Seventeen Variants of a Nanobody Against a Thioredoxin Family Protein

The target is a thioredoxin family protein from Stenotrophomonas, and the binder is a nanobody; each chain is numbered sequentially from its first residue.

Target sequence: MTLKTGKVHEVDAAAFNKMVREPSLPILLYIWAPWCPPCLPMGPEYEKAAAACTDVLFLKVNAATDSQLLTALNIASVPTLVLNDSNGVQVARFTGALTAPQIAALLERSLGSPAV

Starting nanobody, the first reference: DVQLVESGGGLVQPGGSLRLSCAASGRTFSDYAMGWFRQAPGKAREFVVAISPGGITSDAVSLEGRFTISRDNAKNTVYLQINSLRPEDTAVYYCASIDPHRLEGAGSPDAVVYWGQGTLVTVSS

The two are predicted to dock like this:
């Protein structure tokens, strides 16, 4: 199954691992939890970023239901973003809530040419 | 049922540190997310920090990482390390148990399943 850009998709560990092994686009993964207060305002911002950044696949995983993926990625806190490039290589990680413009800036710094 | 008893509050100077403890009794400590809330005089009770059953944390952004939660499931105890204390940190601190799957009111006092009695922290000016 190929997921479309422009939307946020909730995934489990199996789906995420498959997409990283079969890369075609950069993948941004948002790790969140229902008990996580900073995750409340970040959810809508992540959706805005996904709608604006159609060359990146936006995924989310619920930390309360998928502890194996959190262990595999060494996630210690929520909210957390993990970015894999189009080759499936992790190229960035950020802990803390971000706005849509801040998410876009993270993608630009991490996937584009560094500022020279 | 879970009973929560806080300890470790007291009077401290600005810039100091305190470690609060919350002893839990009851059958299902390890099933809950555990957290700390605080209530300053004349203010609503507010979220400080939480930790999931598996040790994943989240804290209030306004606290700038000065508050660190940990848990010891073997001892049924939750800890709050408070560093770089400021006068505005003066409050009653409450230990809380939280359903880790509940979305409604996340971080609000209404999401709490069990409350402790509170321990007072006073930061002298």

The structures described here are computed, and so are the effects on binding: they are plausible, but nothing has been measured.

The first variant carries three mutations, S52R and I56L in CDR2 and P100I in CDR3, and its predicted affinity is far below that of the reference. In the reference, the binder's Ser52 packs on the target's Trp35, Ile56 covers Trp35, Leu70, Ala76, Ser77 and Val78, and Pro100 only grazes the target. The variant's placement is too uncertain to read new contacts. A long, charged arginine probably suits the space beside Trp35 poorly, though the three changes cannot be separated. The reference stays.

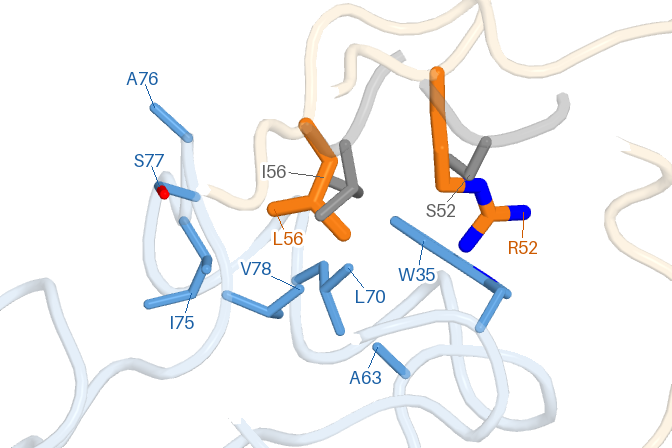
Close-up of I56L and S52R, with old side chains in gray, new ones in orange and target residues, including Trp35, Leu70 and Val78, in blue. Each close-up shows one of several predicted models, with close polar atoms joined by dashes; the text follows the consensus of the predictions, so the two can differ.

After D59I in CDR2 with R102W and G107A in CDR3, the nanobody is predicted to hold the target more loosely than the reference does. All three original residues sit at the rim: Asp59 touches Pro38 lightly, Arg102 skims Pro34 and Trp35, and Gly107 skims Trp35 and Pro37. With no dependable pose for the variant, the loss cannot be assigned to any one mutation. The reference is kept.

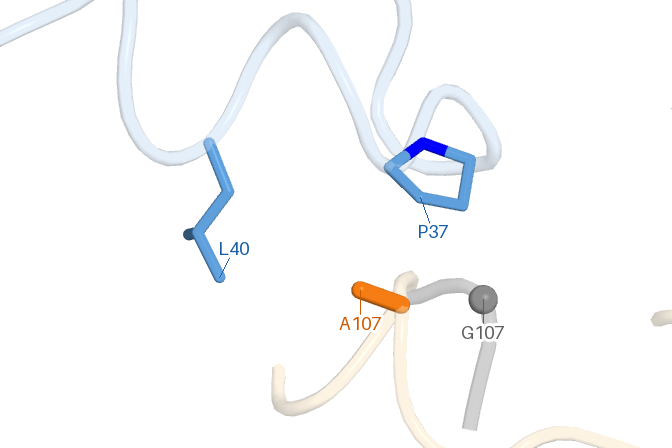
Close-up of G107A near the target's Pro37 and Leu40.

With S58K in CDR2 and D99H and R102Y in CDR3 introduced, the predicted affinity falls sharply. Ser58 is well used in the reference: it packs on Trp35, Cys36 and Val78, and its side chain hydrogen-bonds to the backbone of Val78. Asp99 and Arg102 make only light contact. Lysine is much bulkier than serine and carries a charge, which may not fit this close-packed spot, but the model gives no trustworthy contacts and the mutations came together. The reference is unchanged.

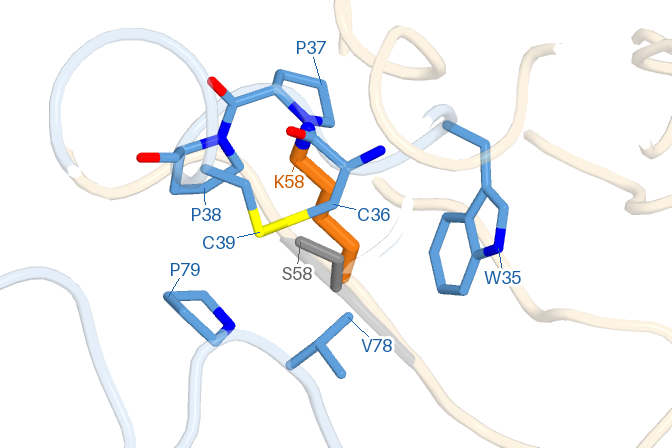
Close-up of S58K, laid onto the pose of the earlier design, with the target's Trp35, Cys36 and Val78 among the residues drawn.

Variant H101L, a single mutation in CDR3, has a predicted affinity that matches the reference. His101 packs on the target's Ala64, and Leu101 does the same. Contact with a small alanine seems to need only some side-chain surface, which either residue supplies. The mutation is not carried forward.

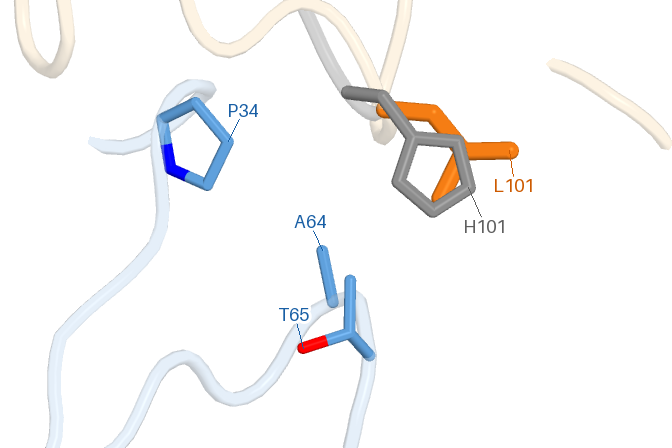
Close-up of H101L beside the target's Pro34, Ala64 and Thr65.

After L103H, also in CDR3, the nanobody is predicted to hold on to the target far more tightly than the reference does. Leu103 packs on Trp32 and Pro34. His103 keeps both contacts, adds Leu40, and makes a side-chain hydrogen bond to the backbone of Pro34. Histidine is both aromatic and polar, so it can plausibly pack and hydrogen-bond at once, where leucine can only pack. This variant becomes the reference.

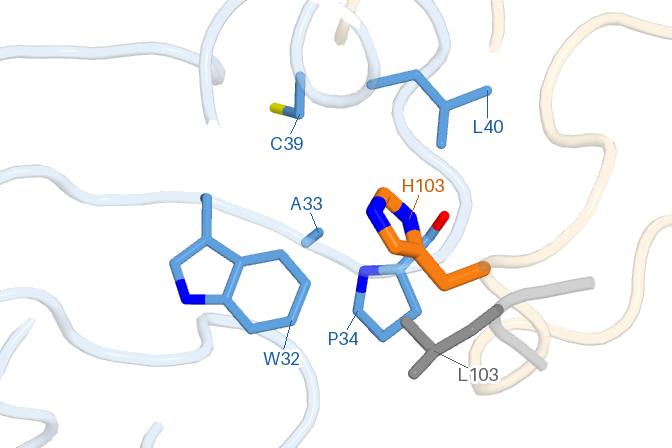
Close-up of L103H among the target's Trp32, Pro34 and Leu40.

With S52Y introduced in CDR2, the predicted affinity falls. Taken alone, the new residue looks productive: Ser52 packs only on Trp35, whereas Tyr52 packs on Ala33, Trp35 and Ala64 and hydrogen-bonds to the backbone of Trp35. Its neighbors pay for this, however. Ala50, Ile56 and Ser58 all lose their packing on Trp35, while Phe37 and Phe47 gain some there and Ile56 picks up Ala63. The large ring probably displaces the rest of CDR2. The reference remains the L103H design.

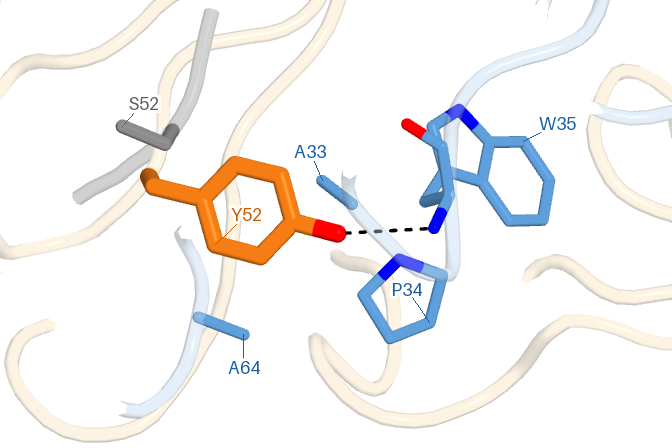
Close-up of S52Y with the target's Ala33, Trp35 and Ala64.

Variant T57F, in CDR2, is predicted to bind with higher affinity than the reference. Thr57 pairs backbone to backbone with Ala76 and Val78, and its side chain hydrogen-bonds to the backbone of Ala76. Phe57 keeps the backbone pairing and gives up the side-chain bond, but now packs on Ala76 and Ser77. Ile56 also loses its contact with Trp35. The larger nonpolar surface of phenylalanine probably outweighs these losses. The mutation is carried forward, and the reference now holds both T57F and L103H.

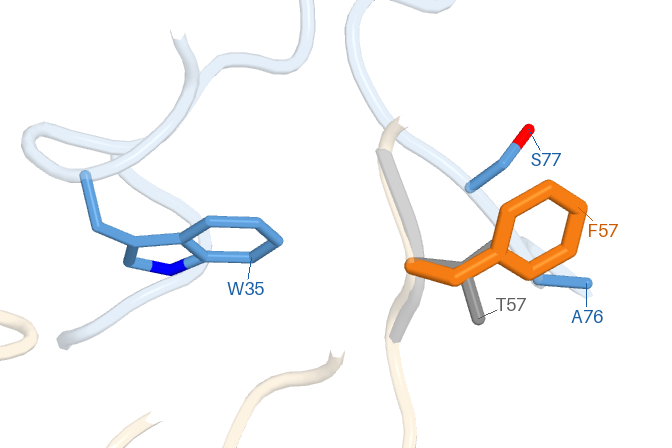
Close-up of T57F against the target's Ala76 and Ser77, with Trp35 nearby.

After S58H, the nanobody is predicted to hold the target much more loosely than the reference does. His58 still packs on Trp35 and still hydrogen-bonds to the backbone of Val78, and it gains Pro37 and Pro38. What disappears is the packing on Cys36 and Val78. Because the hydrogen bond survives, its loss cannot be the reason; the likelier one is that the bulkier ring does not fit where serine does. The reference is kept.

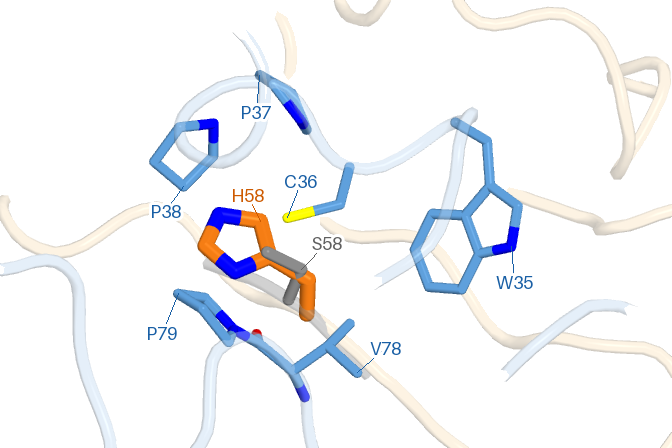
Close-up of S58H with the target's Trp35, Pro37, Pro38 and Val78 among the residues drawn.

With A33Q introduced in CDR1, the predicted affinity drops steeply. Both Ala33 and Gln33 pack on Trp35, so the site itself looks little altered. The damage shows in CDR3, where His103 loses its packing on Trp32 and Leu40 and its hydrogen bond to the backbone of Pro34. A longer, polar side chain against Trp35 may shift the binder enough to pull His103 away. The reference stands.

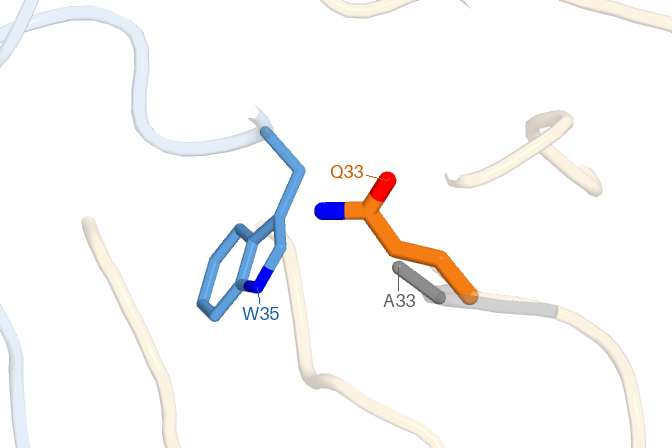
Close-up of A33Q facing the target's Trp35.

Variant S58M, D99L, H103L, with one mutation in CDR2 and two in CDR3, has a predicted affinity far below the reference. It replaces Ser58, with its packing and hydrogen bond at Val78, and returns position 103 to leucine, which cannot make histidine's side-chain hydrogen bond to Pro34. Asp99 only brushes Trp35. That missing bond may contribute, but the pose is too unsure to show what replaces these contacts, and the shares cannot be divided. The reference does not change.

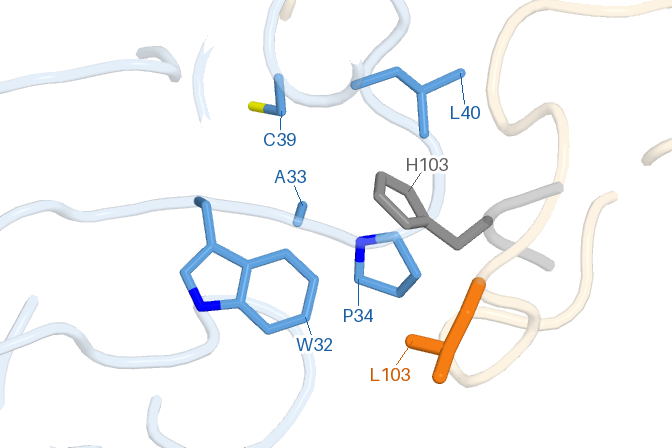
Close-up of H103L among the target's Trp32, Pro34, Cys39 and Leu40.

After G105A in CDR3, the nanobody is predicted to hold the target more loosely than the reference does. Gly105 has only a slight contact with Leu40, and Ala105 has no lasting one. So small a contact hardly accounts for the result. Glycine is the most flexible residue, and the loop may depend on that freedom. The mutation is dropped.

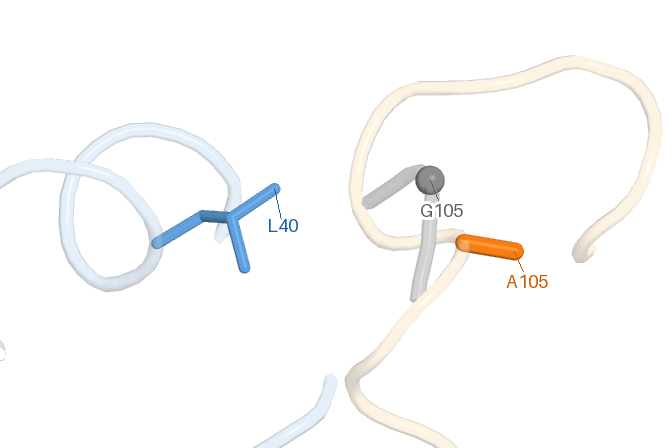
Close-up of G105A near the target's Leu40.

With R102T introduced in CDR3, the predicted affinity falls. Arg102 and Thr102 both make the same light contact with Pro34 and Trp35, so the contacts do not explain the drop. Threonine is shorter and uncharged, and the loss of arginine's positive charge may matter. The reference keeps Arg102.

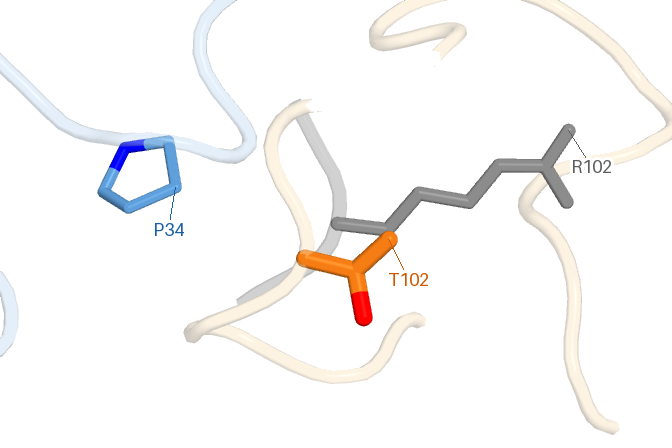
Close-up of R102T near the target's Pro34.

Variant I56Y, G105V, G107Y, which changes CDR2 once and CDR3 twice, is predicted to have much lower affinity than the reference. Ile56 packs on Leu70, Ala76, Ser77 and Val78, while the two glycines touch the target only slightly. All three replacements are bulkier, and crowding is a reasonable suspicion, but the modelled complex is not settled enough to show where. The reference stays in place.

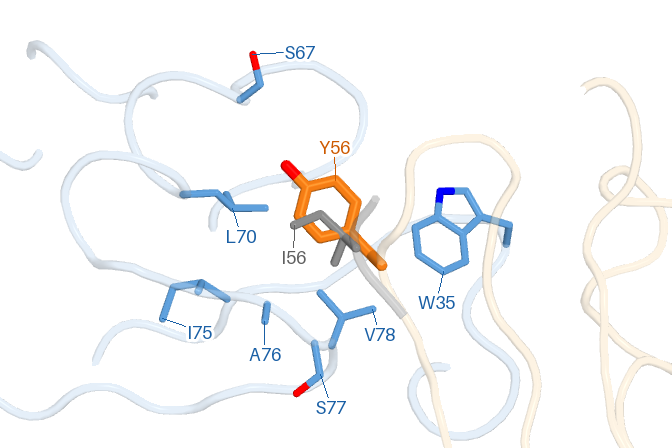
Close-up of I56Y with the target's Leu70, Ala76, Ser77 and Val78 among the residues drawn.

After I56T, the nanobody is predicted to hold on to the target about as tightly as the reference does. Thr56 keeps the packing on Leu70, Ser77 and Val78 and loses only Ala76. Threonine is close to isoleucine in shape though less greasy, which may be why so little changes. Ile56 is retained.

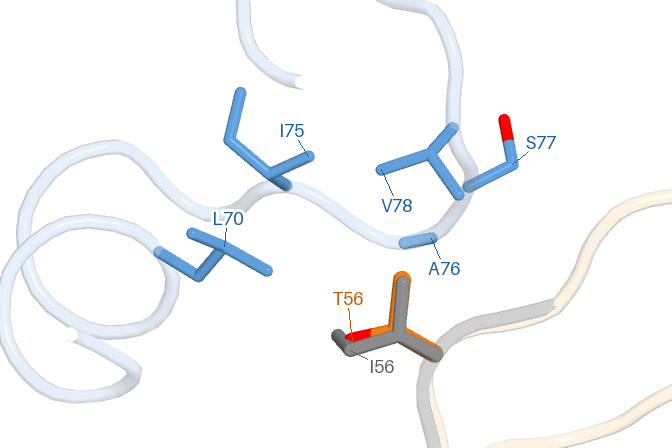
Close-up of I56T with the target's Leu70, Ala76, Ser77 and Val78.

With S58L in CDR2 and R102V and A106M in CDR3 introduced, the predicted affinity falls sharply. Leucine cannot make Ser58's side-chain hydrogen bond to the backbone of Val78, valine lacks arginine's charge, and methionine is larger than Ala106, which packs on Trp35 and Leu40. Any of these might hurt, and without a reliable pose they cannot be told apart. The reference is unchanged.

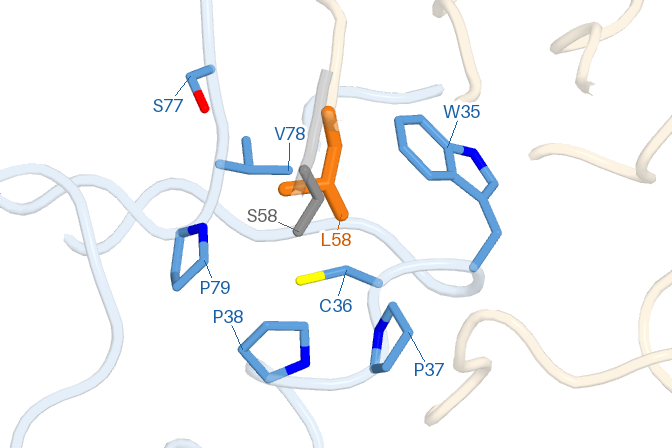
Close-up of S58L with the target's Trp35, Cys36 and Val78 among the residues drawn.

Variant A50S, F57D, H103D, with two mutations in CDR2 and one in CDR3, has a predicted affinity far below the reference. Ala50 packs on Trp35, Phe57 on Ala76 and Ser77, and His103 on Trp32, Pro34, Cys39 and Leu40. Two aromatic side chains give way to negative charges, which are poorly suited to mostly nonpolar surroundings. That is the probable cause, though no new contacts can be read with confidence and the mutations are not isolated. The reference is kept.

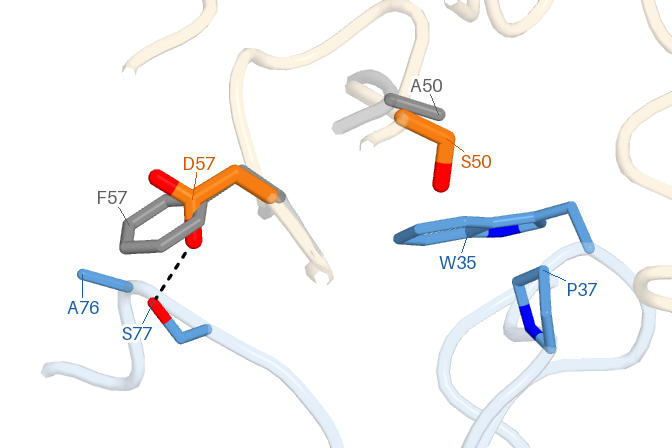
Close-up of F57D and A50S with the target's Trp35, Pro37, Ala76 and Ser77.

After A33V in CDR1 with S52A and D59S in CDR2, the nanobody is predicted to hold the target more tightly than the reference does. The contacts are the same by residue: positions 33 and 52 still pack on Trp35, and position 59 still lightly touches Pro38. Valine offers Trp35 more nonpolar surface than alanine, which may help, but the three mutations came together and none can be credited alone. All three are carried forward.

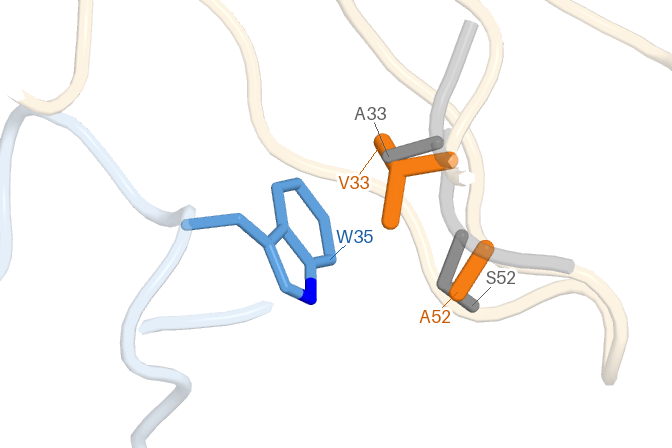
Close-up of S52A and A33V beside the target's Trp35.

This last variant is the best design overall. It differs from the starting nanobody by A33V, S52A, T57F, D59S and L103H, and its predicted affinity is far higher.

Final nanobody: DVQLVESGGGLVQPGGSLRLSCAASGRTFSDYVMGWFRQAPGKAREFVVAIAPGGIFSSAVSLEGRFTISRDNAKNTVYLQINSLRPEDTAVYYCASIDPHRHEGAGSPDAVVYWGQGTLVTVSS

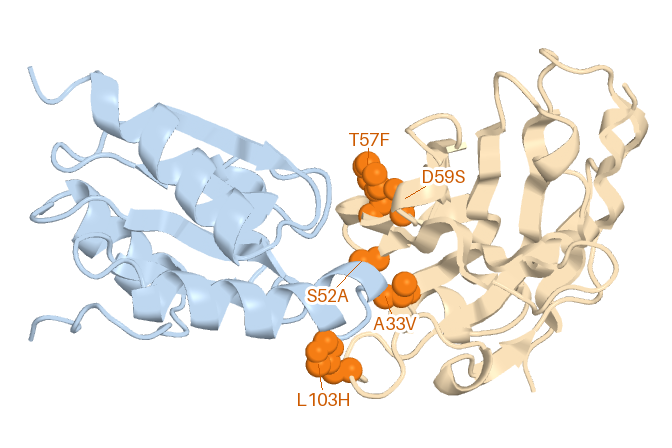
The whole final complex, with the target in pale blue, the nanobody in pale orange and the changed side chains as orange spheres.

The predictions favor a binder that closes around Trp35, which begins the Trp-Cys-Pro-Pro-Cys active-site motif, and that also reaches Pro34 on one side and the stretch from Ala76 to Val78 on the other. Position 103 favors histidine, which packs and hydrogen-bonds; leucine alone is much weaker there. Position 57 favors a large aromatic residue over threonine, with its backbone pairing intact. Position 58 favors serine: histidine alone is costly, and lysine, methionine and leucine appear only in variants that fail alongside other changes.

Against Trp35, positions 33 and 52 favor small side chains. Glutamine at 33 and tyrosine at 52 each weaken predicted binding, while valine and alanine are supported only as part of a set. Position 56 accepts isoleucine or threonine, and 101 histidine or leucine. Arg102 and Gly105 are best left alone, although their contacts are slight. What to avoid is bulk beside Trp35 that pushes neighboring residues off it and, less certainly, negative charge at positions 57 and 103.